Client: The target is an AsnC family transcriptional regulator from Pararhodobacter oceanensis.

Target sequence: MQCVFVQFRCTPGKTYEVATAIYDREIVSELFSTSGDWDLIAKVYIPDDADVGHYLSENLFDVPHISRTLTTMTYKAF

Starting nanobody: QVQLVESGGGLVQPGGSLRLSCVDSRSISNKDIANWYRQAPGKERELVAALIGKSLIIYADSVKGRFTISRDNAKNTVYLQMRDLKPEDTAVYYCNLRPPRSRGDAPWGQGTQVTVSS

Predicted complex (target, then binder):
Amino acid sequence: MQCVFVQFRCTPGKTYEVATAIYDREIVSELFSTSGDWDLIAKVYIPDDADVGHYLSENLFDVPHISRTLTTMTYKAF
Amino acid sequence: QVQLVESGGGLVQPGGSLRLSCVDSRSISNKDIANWYRQAPGKERELVAALIGKSLIIYADSVKGRFTISRDNAKNTVYLQMRDLKPEDTAVYYCNLRPPRSRGDAPWGQGTQVTVSS
């Protein structure tokens, strides 16, 4: 499994709608609200043979009211 | 058949505190979405707080910093701790629980009245 972190910025007032839609996709292992420039951060495990960008776009990024995303790839844990 | 029972409301002065409880006769899971809503007379029901899964918490802007949602799965109970209450917090408070993906038709309970007045 590949582990990535995805941060989301939501349309103002829409964070609950985005968060519940993301959660209902049942592909995130953890989901948190955050302070600062981002509204949400998700930890996502992706199959090793899947393209990360395609997987996220098909399964996550079509949720309405997401204005920006930032995906952080991870490598080996220390 | 009532599946959720809200309690803990009452009459309180501005600046006061109340702790609301929501007990579900079914088992509560840490995967569930737990919500508190409120409805004042003549207004639509509005989201107050949500605990989504284990740790994602969302508050309405009007209650941030004053209200705290929590869950005790061993007691099948969801809480709303309300502090620094204001007259505009006066409403009937309802809780709602659903598993992921469920559009659940679980009926609303009777709610618990919170009244904030001098």
């Amino acid at each position: 499994m590949q582990c990535v972190f995805v941060q989301f910025r939501c349309t103002p007032g829409k964070t609950y709608e985005v968060a519940t839609a993301i959660y209902d996709r049942e592909i995130v292992s953890e989901l948190f609200s955050t302070s600062g420039d981002w509204d949400l951060i998700a930890k996502v495990y992706i199959p090793d043979d899947a393209d990360v960008g395609h997987y996220l776009s098909e399964n996550l990024f079509d949720v309405p009211h997401i204005s920006r995303t930032l995906t952080t790839m991870t490598y080996k844990a220390f | 058949q009532v599946q959720l029972v809200e309690s803990g409301g009452g009459l309180v002065q501005p600046g006061g505190s109340l702790r609301l409880s929501c007990v579900d006769s079914r088992s509560i899971s840490n995967k569930d979405i737990a919500n508190w809503y409120r409805q004042a007379p003549g207004k639509e029901r509005e989201l107050v707080a949500a605990l989504i899964g284990k740790s994602l918490i969302i508050y309405a802007d009007s209650v941030k910093g004053r209200f705290t949602i929590s869950r005790d799965n061993a007691k099948n109970t969801v809480y709303l701790q309300m502090r620094d209450l204001k007259p505009e917090d006066t409403a009937v408070y309802y809780c709602n629980l659903r598993p992921p993906r469920s559009r659940g038709d679980a009926p609303w309970g009777q709610g618990t009245q919170v009244t904030v007045s001098s």

Consultant: Every structure and outcome here is a computer prediction, with nothing measured.

Client: Numbering each chain sequentially, what does p.Ile33Phe + p.Arg98Ala + p.Arg101Asn do to the nanobody?

Consultant: Predicted affinity falls sharply, so the starting design remains the parent. In it, binder Ile33 rests against target Thr20 and Tyr23, while Arg98 and Arg101 form salt bridges with target Asp24 and Glu26. The variant has no reliable pose, and the three effects cannot be separated.

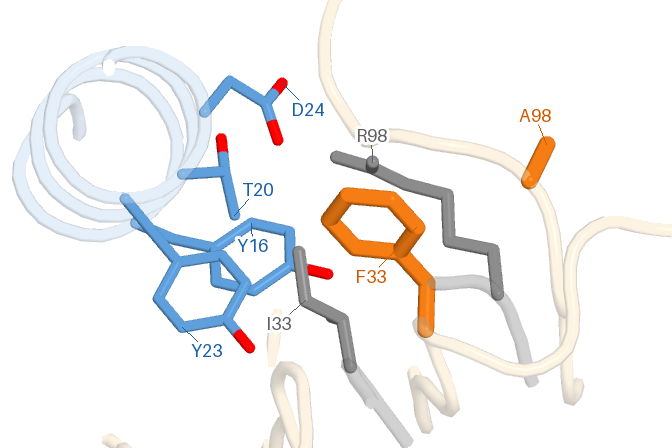
Substitutions p.Ile33Phe + p.Arg98Ala near target Thr20, Tyr23 and Asp24, with old side chains gray, new ones orange and target residues blue. These views use one predicted model apiece and draw its polar contacts as dashes; the text counts only contacts that most of the models share.

Client: What about p.Asn30Asp + p.Arg101Gly + p.Ser102Arg?

Consultant: It ranks higher and becomes the parent. Binder Gly101 gives up the salt bridge to target Glu26 but keeps the backbone hydrogen bond to Asp24, suggesting that bridge is dispensable. Binder position 30 still grazes target Tyr23 and 102 has no stable contact, leaving the gain unexplained.

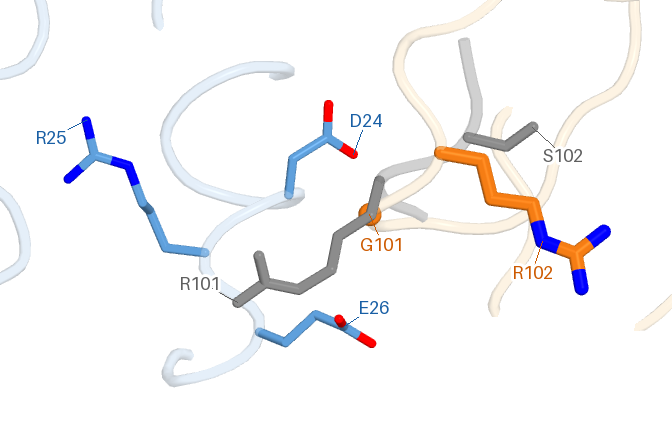
Substitutions p.Arg101Gly + p.Ser102Arg with target Asp24, Arg25 and Glu26.

Client: And p.Gly53Ser + p.Leu56Gly + p.Arg103Lys?

Consultant: By the model, it is far less likely to bind, and the parent stays. Binder Leu56 lies against target Leu31, Phe32, Ser33 and Leu40, whereas Gly53 and Arg103 only brush the target. Losing that largely hydrophobic packing is a plausible cause, though no dependable pose confirms it.

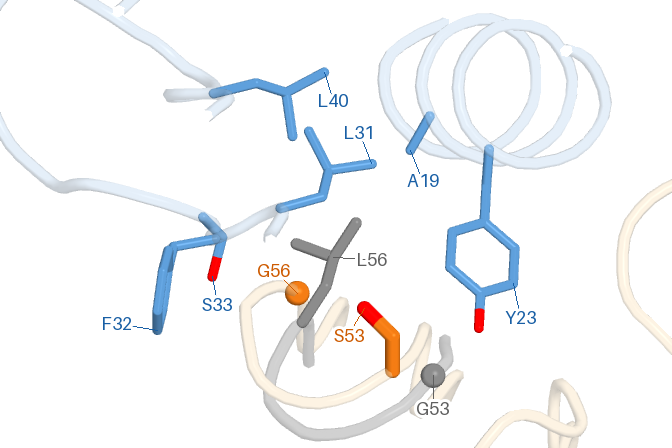
Substitutions p.Gly53Ser + p.Leu56Gly overlaid on the parent's pose, near target Tyr23, Leu31 and Phe32.

Client: How does p.Gly101Ser fare?

Consultant: It is predicted to be harmless but no better, so glycine stays. Either residue bonds to target Asp24 through its backbone, which probably makes a small side chain immaterial.

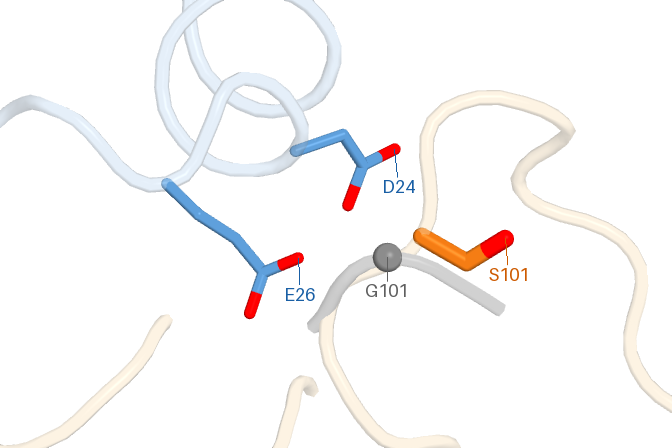
Substitution p.Gly101Ser with target Asp24 and Glu26.

Client: What happens with p.Ile52Gln + p.Gly53Ile + p.Ser55Leu?

Consultant: Predicted affinity decreases greatly, and the variant is dropped. In the parent, Ile52 meets target Tyr16, Thr20 and Tyr23, Gly53 skims Tyr23, and Ser55 touches Phe32. Polar glutamine may suit that aromatic surface poorly, or the added bulk may crowd it; the model cannot place the variant reliably.

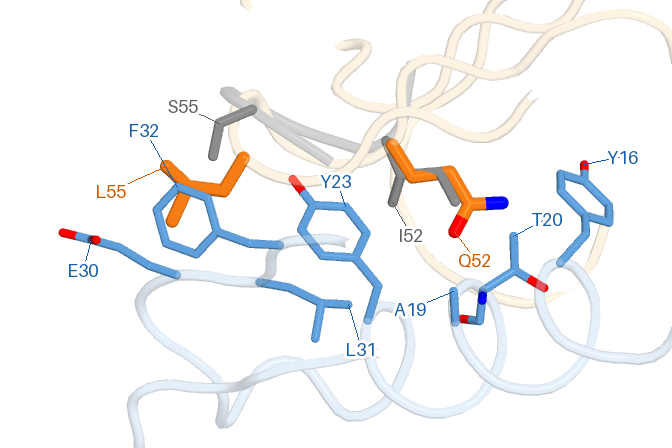
Substitutions p.Ile52Gln + p.Ser55Leu on the parent's pose, near target Tyr16, Tyr23 and Phe32.

Client: And p.Leu56Ala?

Consultant: Predicted affinity rises, making this the parent. Binder Ala56 loses leucine's contacts with target Ser33 and Leu40, still touches Leu31 and Phe32, and gains a backbone-to-backbone hydrogen bond with Leu31. Binder Ile52 also reaches target Ala19. The shorter side chain probably lets CDR2 settle closer to the target strand.

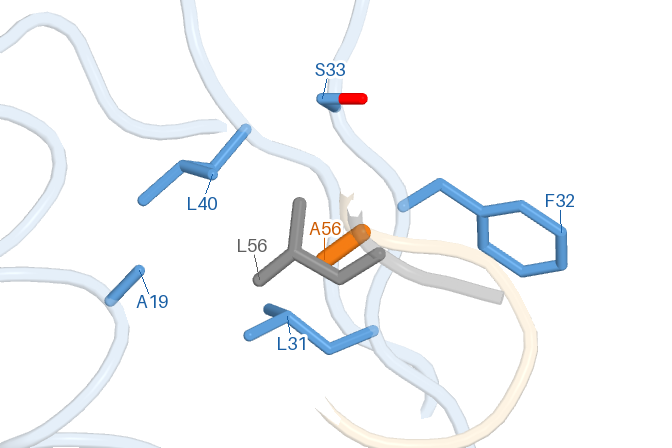
Substitution p.Leu56Ala with target Ala19, Leu31, Phe32, Ser33 and Leu40.

Client: What of p.Ile52Asn + p.Gly53Trp + p.Arg102His?

Consultant: It ranks far lower and is set aside, with no trustworthy pose. Asparagine puts a polar group where binder Ile52 covers target Tyr16, Ala19, Thr20 and Tyr23, and tryptophan adds a large ring where Gly53 grazes Tyr23. Either could be costly. Binder Arg102 has only a marginal contact with target Asp24 to lose.

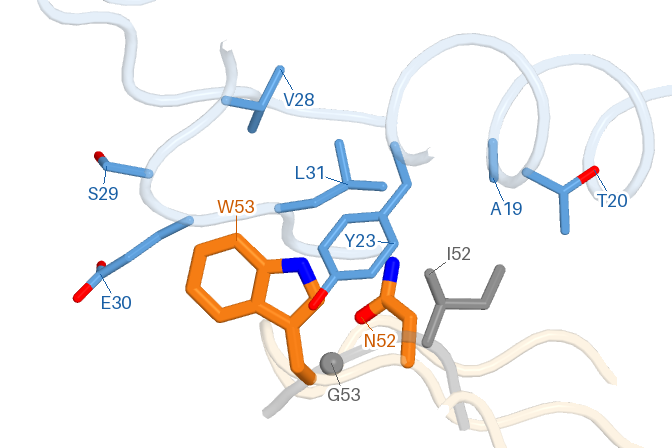
Substitutions p.Ile52Asn + p.Gly53Trp on the parent's pose, near target Ala19, Thr20 and Tyr23.

Client: How about p.Ser55Thr + p.Arg98Tyr + p.Gly101Ile?

Consultant: The set is predicted to be very harmful, so the parent stands. Binder Tyr98 trades the salt bridge with target Asp24 for a hydrogen bond to target Tyr16, which loses its bond to binder Tyr37. Ile101 loses the backbone bond to Asp24. These losses seem to outweigh two gains: binder Arg103 pairs with Asp24, and Thr55, still against target Phe32, bonds to the Leu31 backbone.

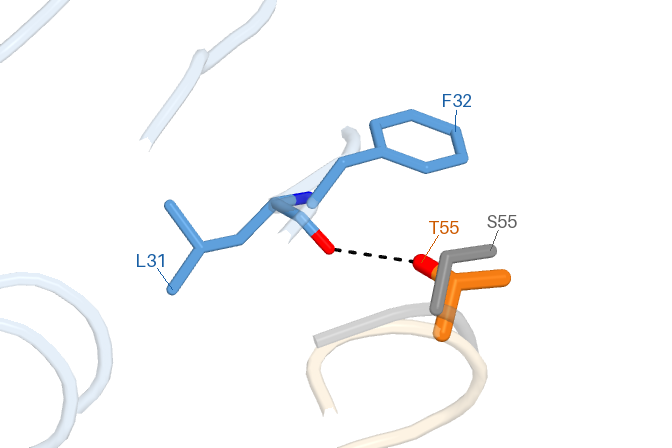
Substitution p.Ser55Thr with target Leu31 and Phe32.

Client: And p.Ile33Val + p.Ala34Asp + p.Lys54Arg?

Consultant: Predicted affinity increases, and all three carry forward. Binder Val33 keeps the contact with target Tyr23, and position 34 still has no steady partner. Unlike lysine, Arg54 forms a salt bridge with target Glu30. Binder Ser55 also gains a hydrogen bond to Glu30, and Arg103 one to target Thr20. This polar network may explain the gain, but no substitution is isolated.

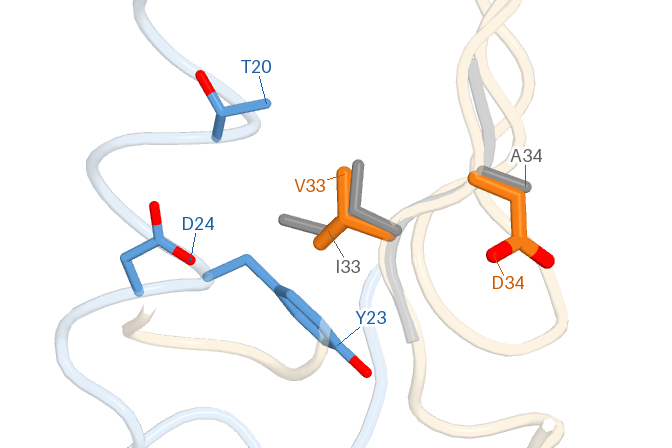
Substitutions p.Ile33Val + p.Ala34Asp with target Thr20, Tyr23 and Asp24.

Client: What does p.Val33Leu + p.Asn35Ser + p.Ile52Tyr do?

Consultant: Predicted affinity falls steeply, leaving the parent in place. Serine may be too short to keep binder Asn35's hydrogen bond to target Tyr16, while leucine and tyrosine enlarge two side chains already against target Tyr23. Without a credible pose, both ideas remain inferences.

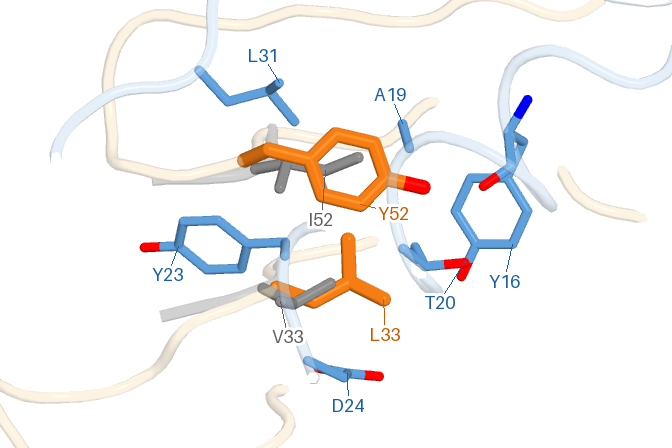
Substitutions p.Val33Leu + p.Ile52Tyr on the parent's pose, near target Tyr16, Thr20 and Tyr23.

Client: And p.Ile57Leu?

Consultant: It ranks about level, so isoleucine remains. Both residues hydrogen-bond to target Ser33 through the binder's backbone, which presumably explains why a similar side chain is tolerated.

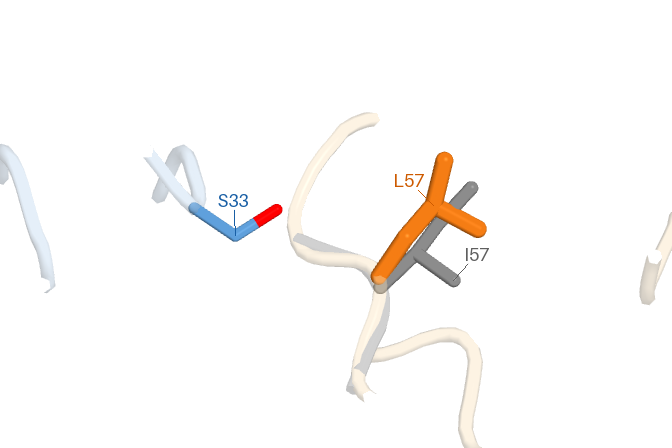
Substitution p.Ile57Leu with target Ser33.

Client: How does p.Ala50Met + p.Ile57Phe + p.Arg103Trp compare?

Consultant: It ranks much lower and is not kept. Binder position 50 shifts from target Tyr16 to Thr20, and binder Asn35 and Tyr37 lose their hydrogen bonds to Tyr16, suggesting methionine crowds that site. Trp103 abandons arginine's bonds to target Thr20 and its salt bridge with Asp24. Phe57 preserves the backbone bond to target Ser33.

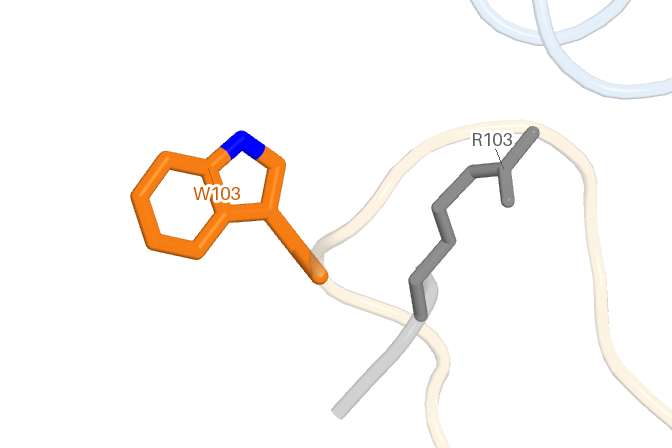
Substitution p.Arg103Trp, with the parent laid onto the variant's pose and no target residue close enough to draw.

Client: What about p.Arg54Phe + p.Ser55Pro + p.Ala56Tyr?

Consultant: The model finds binding far less likely, so the parent holds. No firm pose emerges, but phenylalanine cannot replace binder Arg54's salt bridge to target Glu30. Proline lacks Ser55's hydroxyl and backbone NH, threatening its bonds to target Glu30 and Ser33. Tyrosine may also overfill Ala56's place against target Leu31 and Phe32.

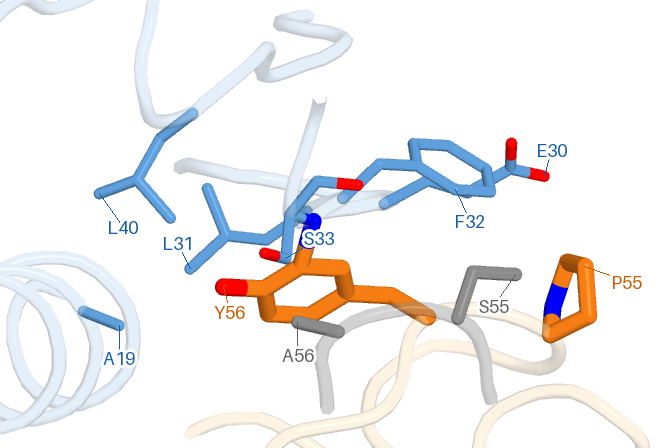
Substitutions p.Ser55Pro + p.Ala56Tyr with target Glu30, Leu31, Phe32 and Ser33.

Client: And p.Asp32Asn + p.Asn35Arg + p.Ser55Arg?

Consultant: Predicted affinity decreases sharply, and the variant is discarded with its pose uncertain. Binder Asp32 only skims target Tyr23, but Asn35 bonds to target Tyr16, and Ser55 fits against target Glu30, Phe32 and Ser33. Long, charged arginines may not fit where those short polar residues sit.

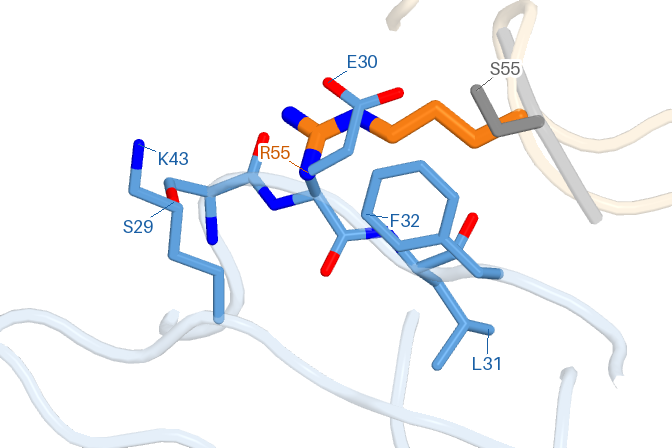
Substitution p.Ser55Arg on the parent's pose, near target Glu30, Phe32 and Lys43.

Client: What comes of p.Gly53Ser + p.Ser55Asp + p.Gly101Ala?

Consultant: It is predicted to be strongly harmful, and the parent is unchanged. Binder Asp55 could repel target Glu30, serine's hydrogen-bond partner. Replacing the glycines beside target Tyr23 and Asp24 might also restrict the binder's loops. There is no reliable pose to decide between these explanations.

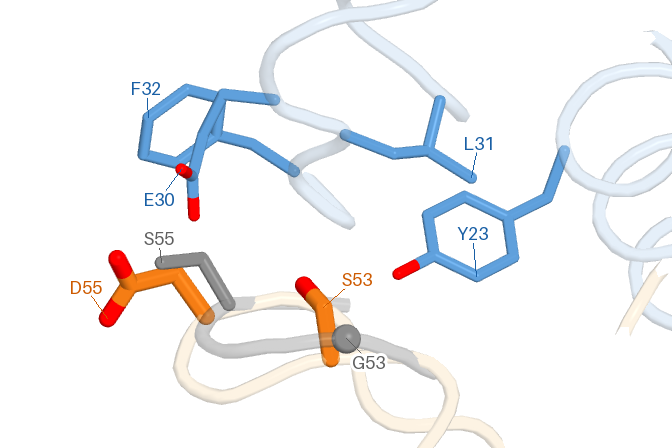
Substitutions p.Gly53Ser + p.Ser55Asp on the parent's pose, near target Tyr23, Glu30 and Phe32.

Client: And p.Ile52Val + p.Ser55Thr + p.Gly101Ala?

Consultant: This ranks lower, so the parent stays. Binder Val52 keeps target Tyr23 but no longer reaches Ala19 or Thr20. Thr55 bonds to the target's Leu31 backbone instead of Glu30 and Ser33. Ala101 retains its backbone bond to target Asp24, yet binder Arg103 loses its bonds to Thr20 and Asp24. Even conservative changes appear to loosen the fit when combined.

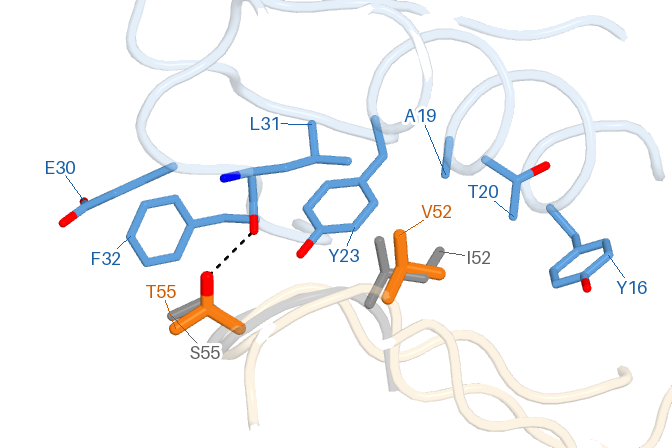
Substitutions p.Ile52Val + p.Ser55Thr with target Ala19, Thr20, Tyr23, Glu30 and Leu31.

Client: How about p.Ile52Trp + p.Ile58Arg + p.Pro100Thr?

Consultant: By the model, it is much less likely to bind, and it is dropped. It replaces three nonpolar binder contacts: Ile52 on target Ala19, Thr20 and Tyr23, Ile58 on Thr15 and Tyr16, and Pro100 on Tyr23 and Glu26. Bulk, charge or polarity could each disturb that packing, but the pose is unresolved.

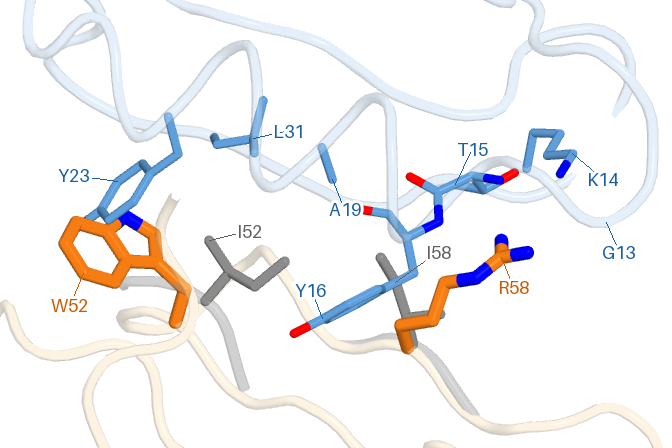
Substitutions p.Ile52Trp + p.Ile58Arg on the parent's pose, near target Thr15, Tyr16 and Tyr23.

Client: What does p.Ala56Gly do?

Consultant: Predicted affinity falls a long way, so alanine stays. Binder Gly56 keeps the backbone bond to target Leu31 but loses the packing against Leu31 and Phe32. Binder Ser55 switches from target Glu30 to the Leu31 backbone, and Arg103 lets go of target Thr20. Alanine's methyl group probably both fills a small space and steadies the loop.

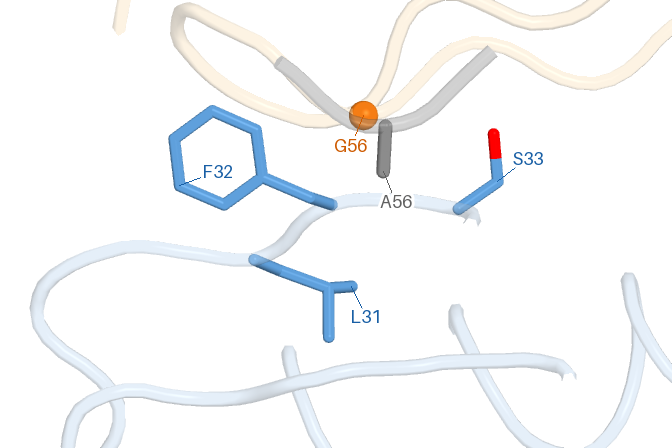
Substitution p.Ala56Gly with target Leu31, Phe32 and Ser33.

Client: Which design ranks highest overall?

Consultant: The one carrying p.Asn30Asp + p.Ile33Val + p.Ala34Asp + p.Lys54Arg + p.Leu56Ala + p.Arg101Gly + p.Ser102Arg. Its predicted affinity is far above the starting design's, and its interface is modelled with confidence.

Its sequence: QVQLVESGGGLVQPGGSLRLSCVDSRSISDKDVDNWYRQAPGKERELVAALIGRSAIIYADSVKGRFTISRDNAKNTVYLQMRDLKPEDTAVYYCNLRPPGRRGDAPWGQGTQVTVSS

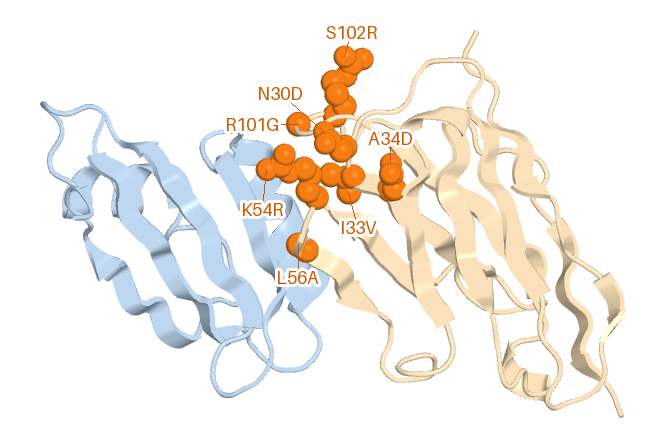
The final complex, with the target pale blue, the binder pale orange and side chains that differ from the start as orange spheres.

Client: So what does this target want from a binder?

Consultant: Along the target strand from Glu30 to Ser33, the predictions favor close backbone hydrogen bonding by binder residues 55 to 57. The clearest evidence is at 56, where alanine beats both leucine and glycine. Binder Arg54 and Ser55 offer a positive charge and a small hydrogen-bond donor to target Glu30, while 57 accepts isoleucine or leucine.

On the target helix, they favor surrounding Tyr16 with hydrogen bonds from binder Asn35 and Tyr37 and nonpolar contacts from Leu47, a small Ala50 and Ile58. Target Tyr23 takes nonpolar packing from binder Val33, Ile52 and Pro100, plus a backbone bond from Lys31. Target Asp24 pairs with binder Arg98 and Arg103 and with the backbone at 101, where glycine or serine serves.

The predictions argue against glycine at binder position 56. Less certainly, since these changes come only in combinations, they discourage replacing Ile52 or Gly53, adding bulk at 35, 50 or 55, placing an acid beside target Glu30, and removing the arginines that pair with target Asp24.